The target is a DinB-like domain-containing protein from Bacillales: MLTRPTVNEYPPFYKRYIDLVPEQDLFSFLEQQSKEVDERLRDLPEDKWGYRYAPNKWRLKEVVGHIIDTELIMHFRLFHISRGDHAPLSGFDQEDYIQASPYGAYDPNSLLDYHKNVRQTTLSTLKGLTDDDWLKQGCIDDQPISTRSLAFIIAGHTLHHLNMIKEKYL

The starting binder is a nanobody (VHH) of 112 residues: EVQLVESGGGLVQAGGSLRLSCVASGIDIEDHDMAWYRQPPGNERDWVATIIGDETFYADSVKGRFTVSRDNAKNTLYLQMNSLEPEDTATYYCWDRNKQIWGQGTLVTVSS

Folding the sequences together gives this model.
């Protein structure tokens, strides 16, 4: 049974993402969220994908790239921890990742297809987890984090950026 | 280039107080998620406190005794440590989560 993680199961800076996730079945939410990303963004004109709402902010394409980067990393952390591995996991500098990324070369539809594929892989991993797997804890930034926390972070982080896209880019 | 420089450590008697400072350059501290960690001698680094916007969070071992704060005009993060115990002896590190960088640390020794 997948229930919301308690505050002791994750570093405080993930609270902002986990708290955004509504009280509903997480699997259904993640499936619907994948459709929302696609539906909201697929038909945007090319110049919109290059838009920055302020000079020091990412282009829309880079925001979507960041969503993909983060899900890949959180998914890796999730399966690592679900296997009972306690080895500490490193953080990442999201600016450095976007700067080094190939996302500038993707056409927008290819980028959205990439996000869809990443989410499908995430869902496949989650469907295989046992109740005990969901409660396993690992270590990120020298603090404990549970498998289920990472699933909620994926959902909440994507939601955070979809809300920001709607408010600042659309 | 981003730098974090801690200061304010030293030798203090049990029950005493210290205030640690972490001066940042190359970032606006107001915009970042900042934390204090400590490494007791011969042990792993432990999380102490985090500040995110106006919210603060503390490890159970320091709750009620330590206070994290920041002065955005001075670009400085603080850790006020009261009612110090010998178990608080450690090198204290400032950490910027967004940039993934650490300061060099400042040693706090609490004698009984």
């Amino acid at each position: 049974m997948l229930t919301r993680p308690t505050v002791n199961e994750y570093p405080p800076f993930y609270k902002r993402y986990i708290d955004l996730v509504p009280e509903q079945d997480l699997f259904s939410f993640l499936e619907q969220q994948s459709k929302e990303v696609d539906e909201r963004l697929r038909d945007l004109p090319e110049d919109k994908w290059g838009y920055r709402y302020a000079p020091n902010k990412w282009r829309l394409k880079e925001v979507v790239g960041h969503i993909i980067d983060t899900e890949l990393i959180m998914h890796f952390r999730l399966f690592h921890i679900s296997r009972g591995d306690h080895a500490p996991l490193s953080g990442f500098d999201q600016e450095d990742y976007i700067q080094a990324s190939p996302y500038g070369a993707y056409d927008p539809n290819s980028l959205l297809d990439y996000h869809k594929n990443v989410r499908q892989t995430t869902l496949s991993t989650l469907k295989g987890l046992t109740d005990d797997d969901w409660l396993k804890q690992g270590c990120i930034d020298d603090q404990p984090i549970s498998t289920r926390s990472l699933a909620f972070i994926i959902a909440g982080h994507t939601l955070h950026h979809l809300n920001m896209i709607k408010e600042k880019y659309l | 280039e981003v730098q974090l420089v801690e200061s304010g450590g030293g030798l203090v008697q049990a029950g005493g107080s210290l205030r640690l400072s972490c001066v940042a350059s190359g970032i606006d501290i107001e915009d970042h998620d900042m934390a204090w960690y400590r490494q007791p001698p011969g042990n792993e680094r432990d999380w102490v406190a985090t500040i995110i916007g106006d919210e603060t969070f503390y490890a159970d071992s320091v709750k009620g005794r330590f206070t994290v704060s920041r002065d955005n005009a001075k670009n400085t993060l603080y850790l006020q440590m009261n009612s110090l115990e010998p178990e608080d002896t450690a090198t204290y590190y400032c950490w910027d989560r967004n940039k993934q960088i650490w300061g060099q640390g400042t040693l706090v020794t609490v004698s009984s």

Residues are numbered sequentially along each chain, without an antibody numbering scheme. All structures and outcomes here are computed rather than measured, so real binding may differ.

In the starting complex, a target helix presents P12, F13, K15 and R16 to the binder's three variable loops (CDRs) and its framework residue W47. The target loop from G91 to D93 meets CDR3, while target D141 and Q143 lie against the binder's Y37.

Each mutant is made from the best design so far, called the template, and compared with it.

## Mutant 1

Which way does predicted affinity move with T50->V and K99->R?

Prediction: Upward, and this mutant becomes the template. In CDR2, T50 only grazes target P12, whereas V50 rests against target F13. In CDR3, R99 keeps lysine's salt bridge to target D93, adds one to D96 and lies against E95. Elsewhere, binder D31 pairs with target K57 and binder N98 gains a backbone hydrogen bond with target Q94, though binder Q100 loses its bond to target G91.

Valine plausibly suits the aromatic ring, and arginine's broad charged tip the acidic cluster, but their shares of the gain cannot be separated.

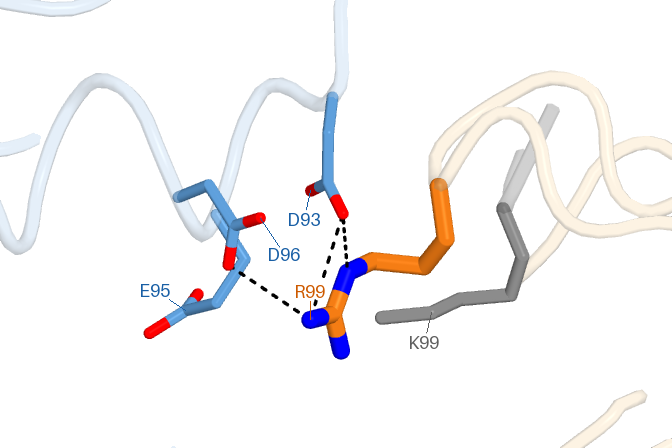
K99->R beside target D93, E95 and D96, with the old side chain in gray, the new one in orange and target residues in blue. In every panel, a dashed line is a polar contact in that particular model; a bond that most other predictions lack is treated as absent in the text.

## Mutant 2

Is Q100->N predicted to improve on the template?

Prediction: Yes, an improvement, and it is carried forward. Both amides fit against target G91 and F92, but asparagine restores the hydrogen bond from this CDR3 position to the G91 backbone. Being one carbon shorter probably places its amide better. The gain comes despite lost packing between binder I52 and target R16, and between binder N98 and target Q94.

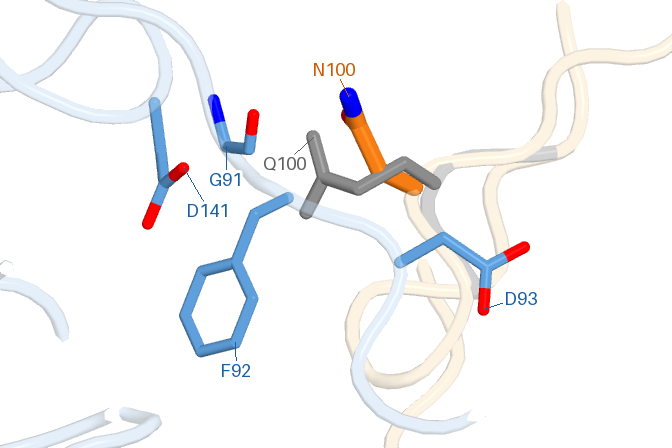
Q100->N with target G91, F92, D93 and D141.

## Mutant 3

Would dropping the mutant with D31->I and D33->N mean missing a better predicted binder?

Prediction: No, drop it; modelled binding declines sharply. These CDR1 aspartates form salt bridges, D31 with target K57 and D33 with target R16, and both bridges vanish. I31 hardly reaches the lysine, while N33 keeps only the contact with target F13. A new hydrogen bond from binder R97 to target Y14 does not compensate. Negative charge seems to matter at one or both positions.

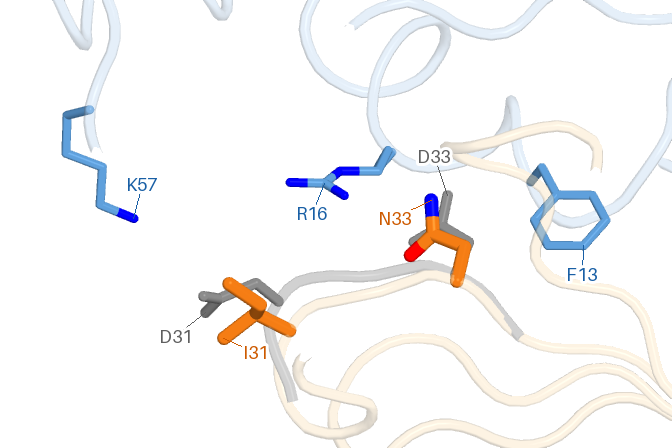
D31->I and D33->N with target F13, R16 and K57.

## Mutant 4

Does combining D33->T with N100->E raise, lower or preserve predicted binding?

Prediction: It lowers it greatly, so the template stays. The mutant cannot be placed reliably on the target, leaving its contacts unknown. Threonine lacks the charge that pairs D33 with target R16, and glutamate at 100 may bring negative charge too near target D93 and D141. Either could be responsible.

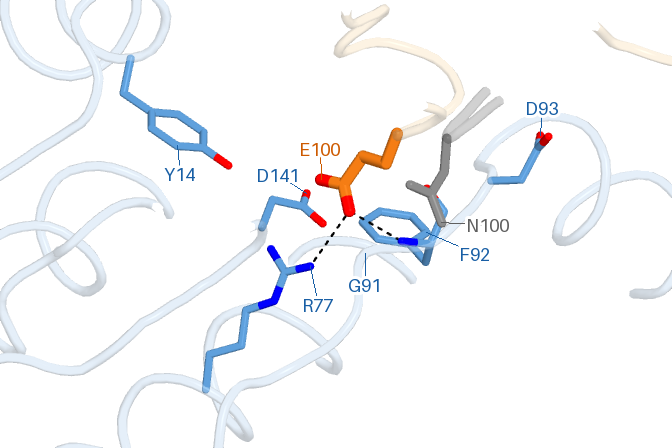
N100->E amid target residues including G91, F92, D93 and D141.

## Mutant 5

In which direction do I52->V and G53->D move the computed affinity?

Prediction: Upward, and both CDR2 changes enter the template. I52 contacts target F13, while the smaller V52 meets both F13 and R16. G53 has no stable contact, but D53 forms a salt bridge with target R16. Packing also appears between binder A35 and target F13, binder R97 and target Y14, and binder N98 and target Q94. Together, the changes may let the binder settle more closely.

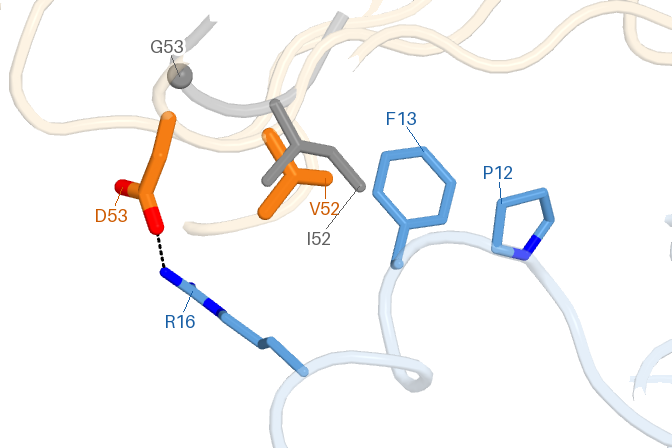
I52->V and G53->D with target P12, F13 and R16.

## Mutant 6

Should we expect N100->G to improve on the template?

Prediction: No, a step backward, and N100 stays. Asparagine hydrogen-bonds to the backbone of target G91 and nestles against G91 and F92. Glycine, with no side chain, merely brushes F92. The missing contacts probably explain the decline, and a more flexible CDR3 may add to it.

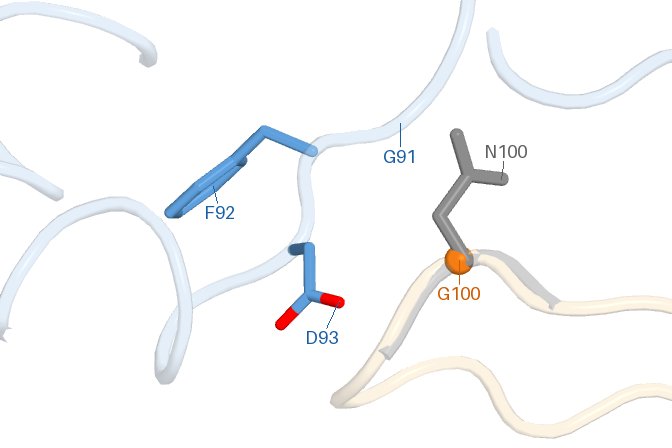
N100->G with target G91, F92 and D93.

## Mutant 7

If we set aside A35->D with R99->Q, do we miss a better predicted binder?

Prediction: No, set it aside; expected binding falls steeply. No dependable complex emerges, so any explanation rests on the template. There, A35 in CDR1 touches target F13, a nonpolar neighbour poorly suited to aspartate. Glutamine at 99 also cannot replace arginine's salt bridges to target D93 and D96. Both changes could do harm.

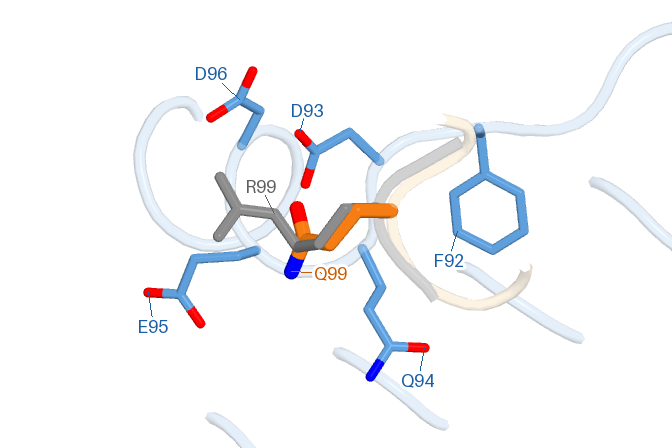
R99->Q, laid onto the earlier design's pose, with target F92, D93, Q94, E95 and D96.

## Mutant 8

Is the pair D33->T and N100->P expected to raise, lower or preserve binding?

Prediction: It lowers it severely, and neither change is kept. The binder's placement is again uncertain. Threonine removes a charge facing target R16, while proline lacks the amide that bonds to target G91 and restricts the CDR3 backbone. D33->T also appears in mutant 4, but never alone, so its own cost is unknown.

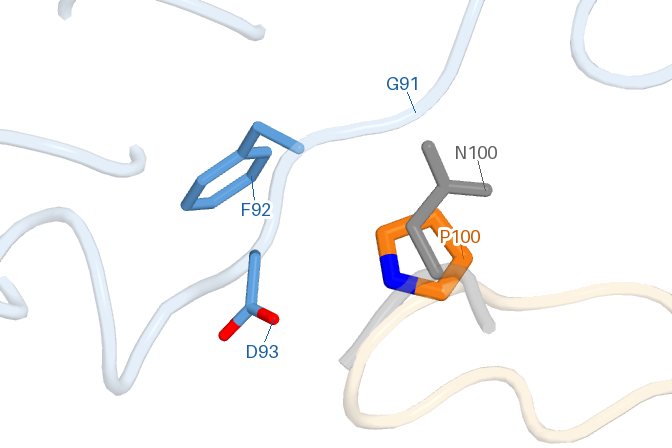
N100->P with target G91, F92 and D93.

## Mutant 9

Where does predicted affinity go with R99->N?

Prediction: Far downward, so the template keeps R99. Arginine lies along target D93 and E95 and pairs with D93 and D96. With asparagine, there is no trustworthy arrangement to inspect. This single change suggests that a short, neutral side chain cannot serve the acidic cluster, and that losing arginine may also account for much of mutant 7's decline.

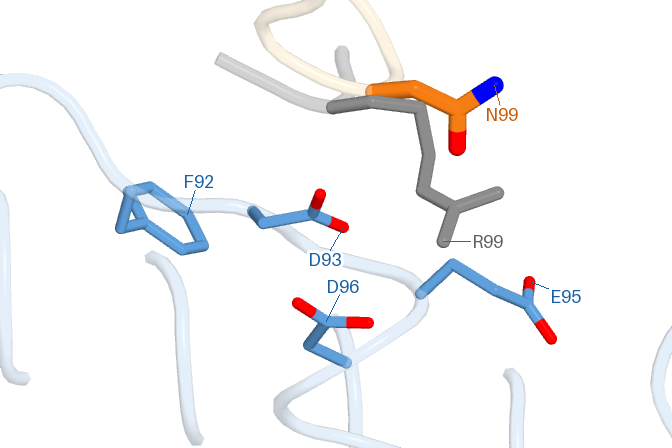
R99->N with target F92, D93, E95 and D96.

## Mutant 10

Does D53->Q give a predicted improvement over the template?

Prediction: No, roughly equal, and D53 stays. The salt bridge from CDR2 to target R16 gives way to a glancing contact at little apparent cost, perhaps because binder D33 already pairs with that arginine. The gain in mutant 5 may therefore come from V52, or from replacing glycine at 53, more than from the added charge.

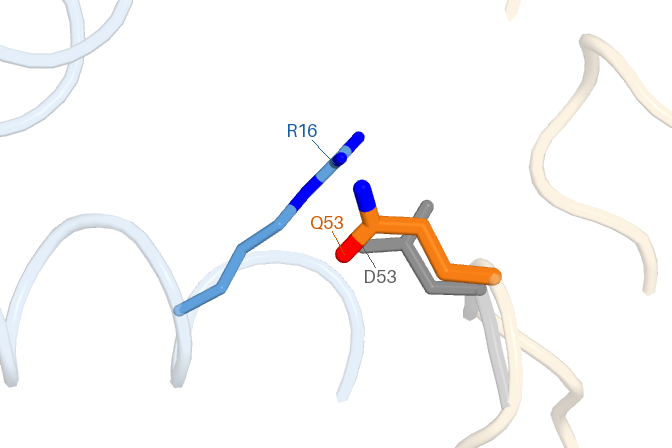
D53->Q with target R16.

## Mutant 11

Would leaving out W95->R cost us a better predicted binder?

Prediction: No, leave it out; computed binding declines. W95, at the start of CDR3, lies against target F13 and D141. Arginine forms a salt bridge with D141 but gives up F13. Binder R97 also pairs with target D141 and trades packing for a hydrogen bond at target Y14, while binder Y37 loses its bond to target Q143. The new charge pairs apparently do not repay the lost aromatic packing and disturbed neighbours.

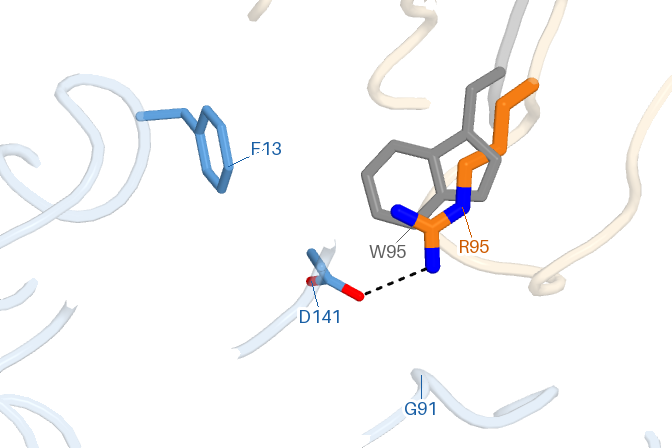
W95->R with target F13 and D141.

## Mutant 12

Does N100->K raise, lower or preserve modelled binding?

Prediction: It lowers it by a wide margin, and the template is unchanged. Lysine still contacts target G91 and F92 and gains a salt bridge to D141, but the hydrogen bond to the G91 backbone disappears. Binder R97 and N98 also lose their packing against target Y14 and Q94, respectively. A long, charged side chain seems to unsettle CDR3 here.

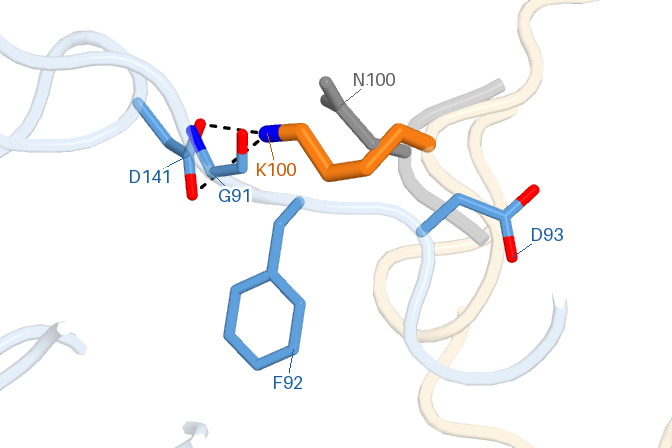
N100->K with target G91, F92, D93 and D141.

## Mutant 13

Which way is affinity expected to move with R99->K and N100->Q?

Prediction: Downward, so neither starting residue returns. K99 keeps the salt bridge to target D93 but misses E95 and D96. Q100 makes the same kinds of contact as N100, including the bond to target G91, so that bond alone may not explain asparagine's earlier advantage. Binder D31 loses its bridge to target K57, and binder A35 and R97 lose packing against the target helix. The decline may reflect this broader loosening.

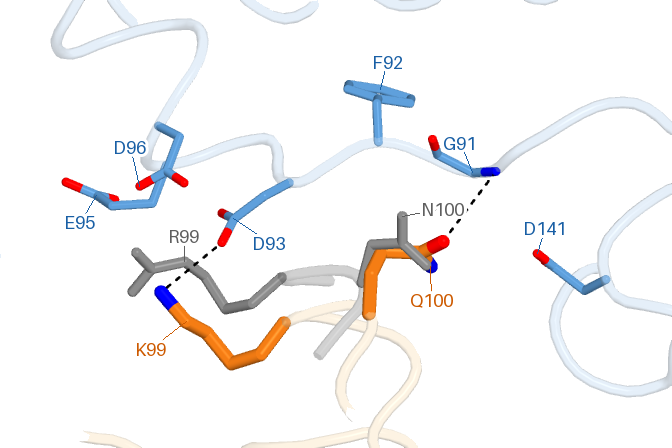
R99->K and N100->Q with target residues including G91, F92, D93, E95 and D96.

## Mutant 14

Is the F57->G mutant predicted to be better than the template?

Prediction: No, it is worse, and F57 is retained. This CDR2 ring leans on target P12 and K15, whereas glycine makes no lasting contact. Binder R97 also slips off target Y14. The ring probably helps by covering the proline and the hydrocarbon part of the lysine.

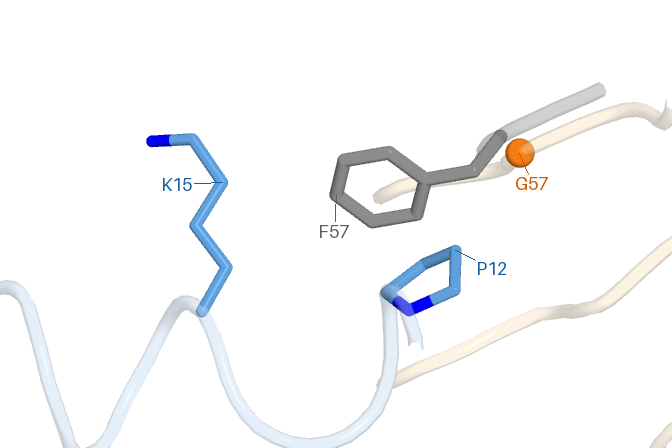
F57->G with target P12 and K15.

## Mutant 15

If I101->F is dropped, is a better predicted binder lost?

Prediction: No, modelled binding is about the same, and I101 stays. This CDR3 isoleucine only skims target D93, and phenylalanine finds no consistent partner. The position appears to contribute little to the interface with either side chain.

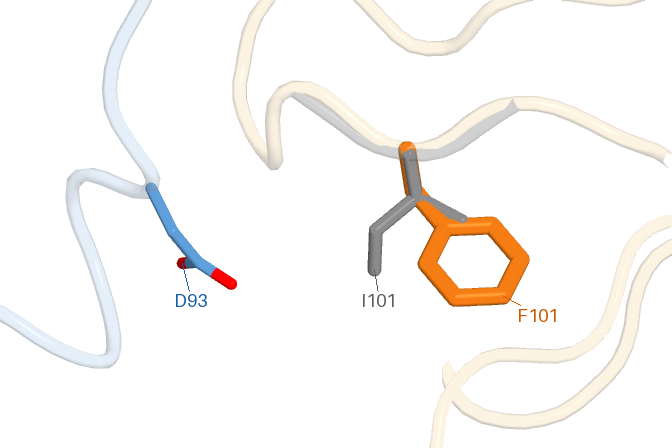
I101->F with target D93.

## Mutant 16

Is W95->Y predicted to raise, lower or preserve binding?

Prediction: It raises it, and the change joins the template. Tryptophan simply rests against target F13 and D141. Tyrosine keeps the F13 contact and hydrogen-bonds to D141, and binder R97 now packs against that aspartate too. Comparison with W95->R suggests that a polar contact to target D141 helps when an aromatic ring remains against F13.

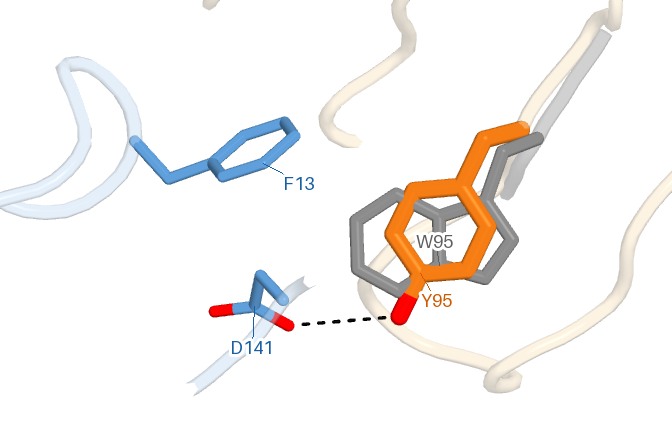
W95->Y with target F13 and D141.

## The resulting design

The best design overall is mutant 16, which carries T50->V, I52->V, G53->D, W95->Y, K99->R and Q100->N. It is predicted to bind far better than the starting nanobody, and its interface is modelled with confidence.

Its sequence is: EVQLVESGGGLVQAGGSLRLSCVASGIDIEDHDMAWYRQPPGNERDWVAVIVDDETFYADSVKGRFTVSRDNAKNTLYLQMNSLEPEDTATYYCYDRNRNIWGQGTLVTVSS

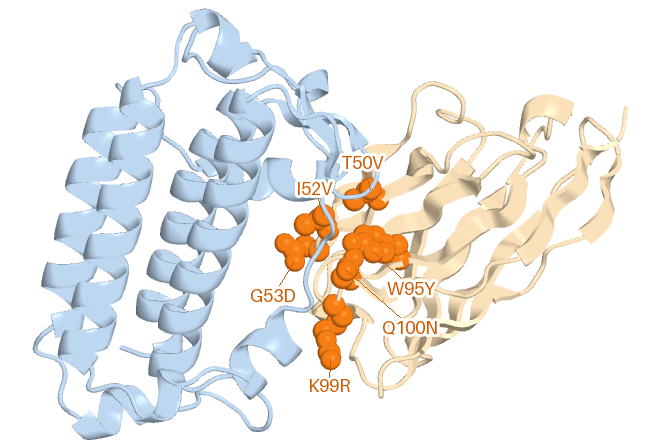
The whole final complex, with the target in pale blue, the binder in pale orange and side chains that differ from the start as orange spheres.

## What this target wants

Around target P12 and F13, the predictions favor nonpolar packing, with aromatic rings at binder positions 57 and 95. Tyrosine is the best residue tried at 95, probably because it serves both target F13 and D141. The binder's small A35, V50 and V52 complete this surface, though none is changed alone.

Along the target stretch from G91 to D96, the predictions favor arginine at binder position 99 to span the acidic cluster, and asparagine's short amide at 100 to meet the backbone. They also favor keeping the binder's D31 and D33 opposite target K57 and R16, although their separate contributions are unresolved. Framework residues Y37, R45 and W47 contact target D141 to Q143, but their importance is untested. Binder positions 53 and 101 tolerate glutamine and phenylalanine, respectively.

The predictions argue against neutralizing position 99 or the D31 and D33 pair, stripping 57 or 100 down to glycine, and placing a positive charge at 95 or 100. At those last two positions, a new salt bridge to target D141 comes at the expense of existing contacts, and predicted binding falls.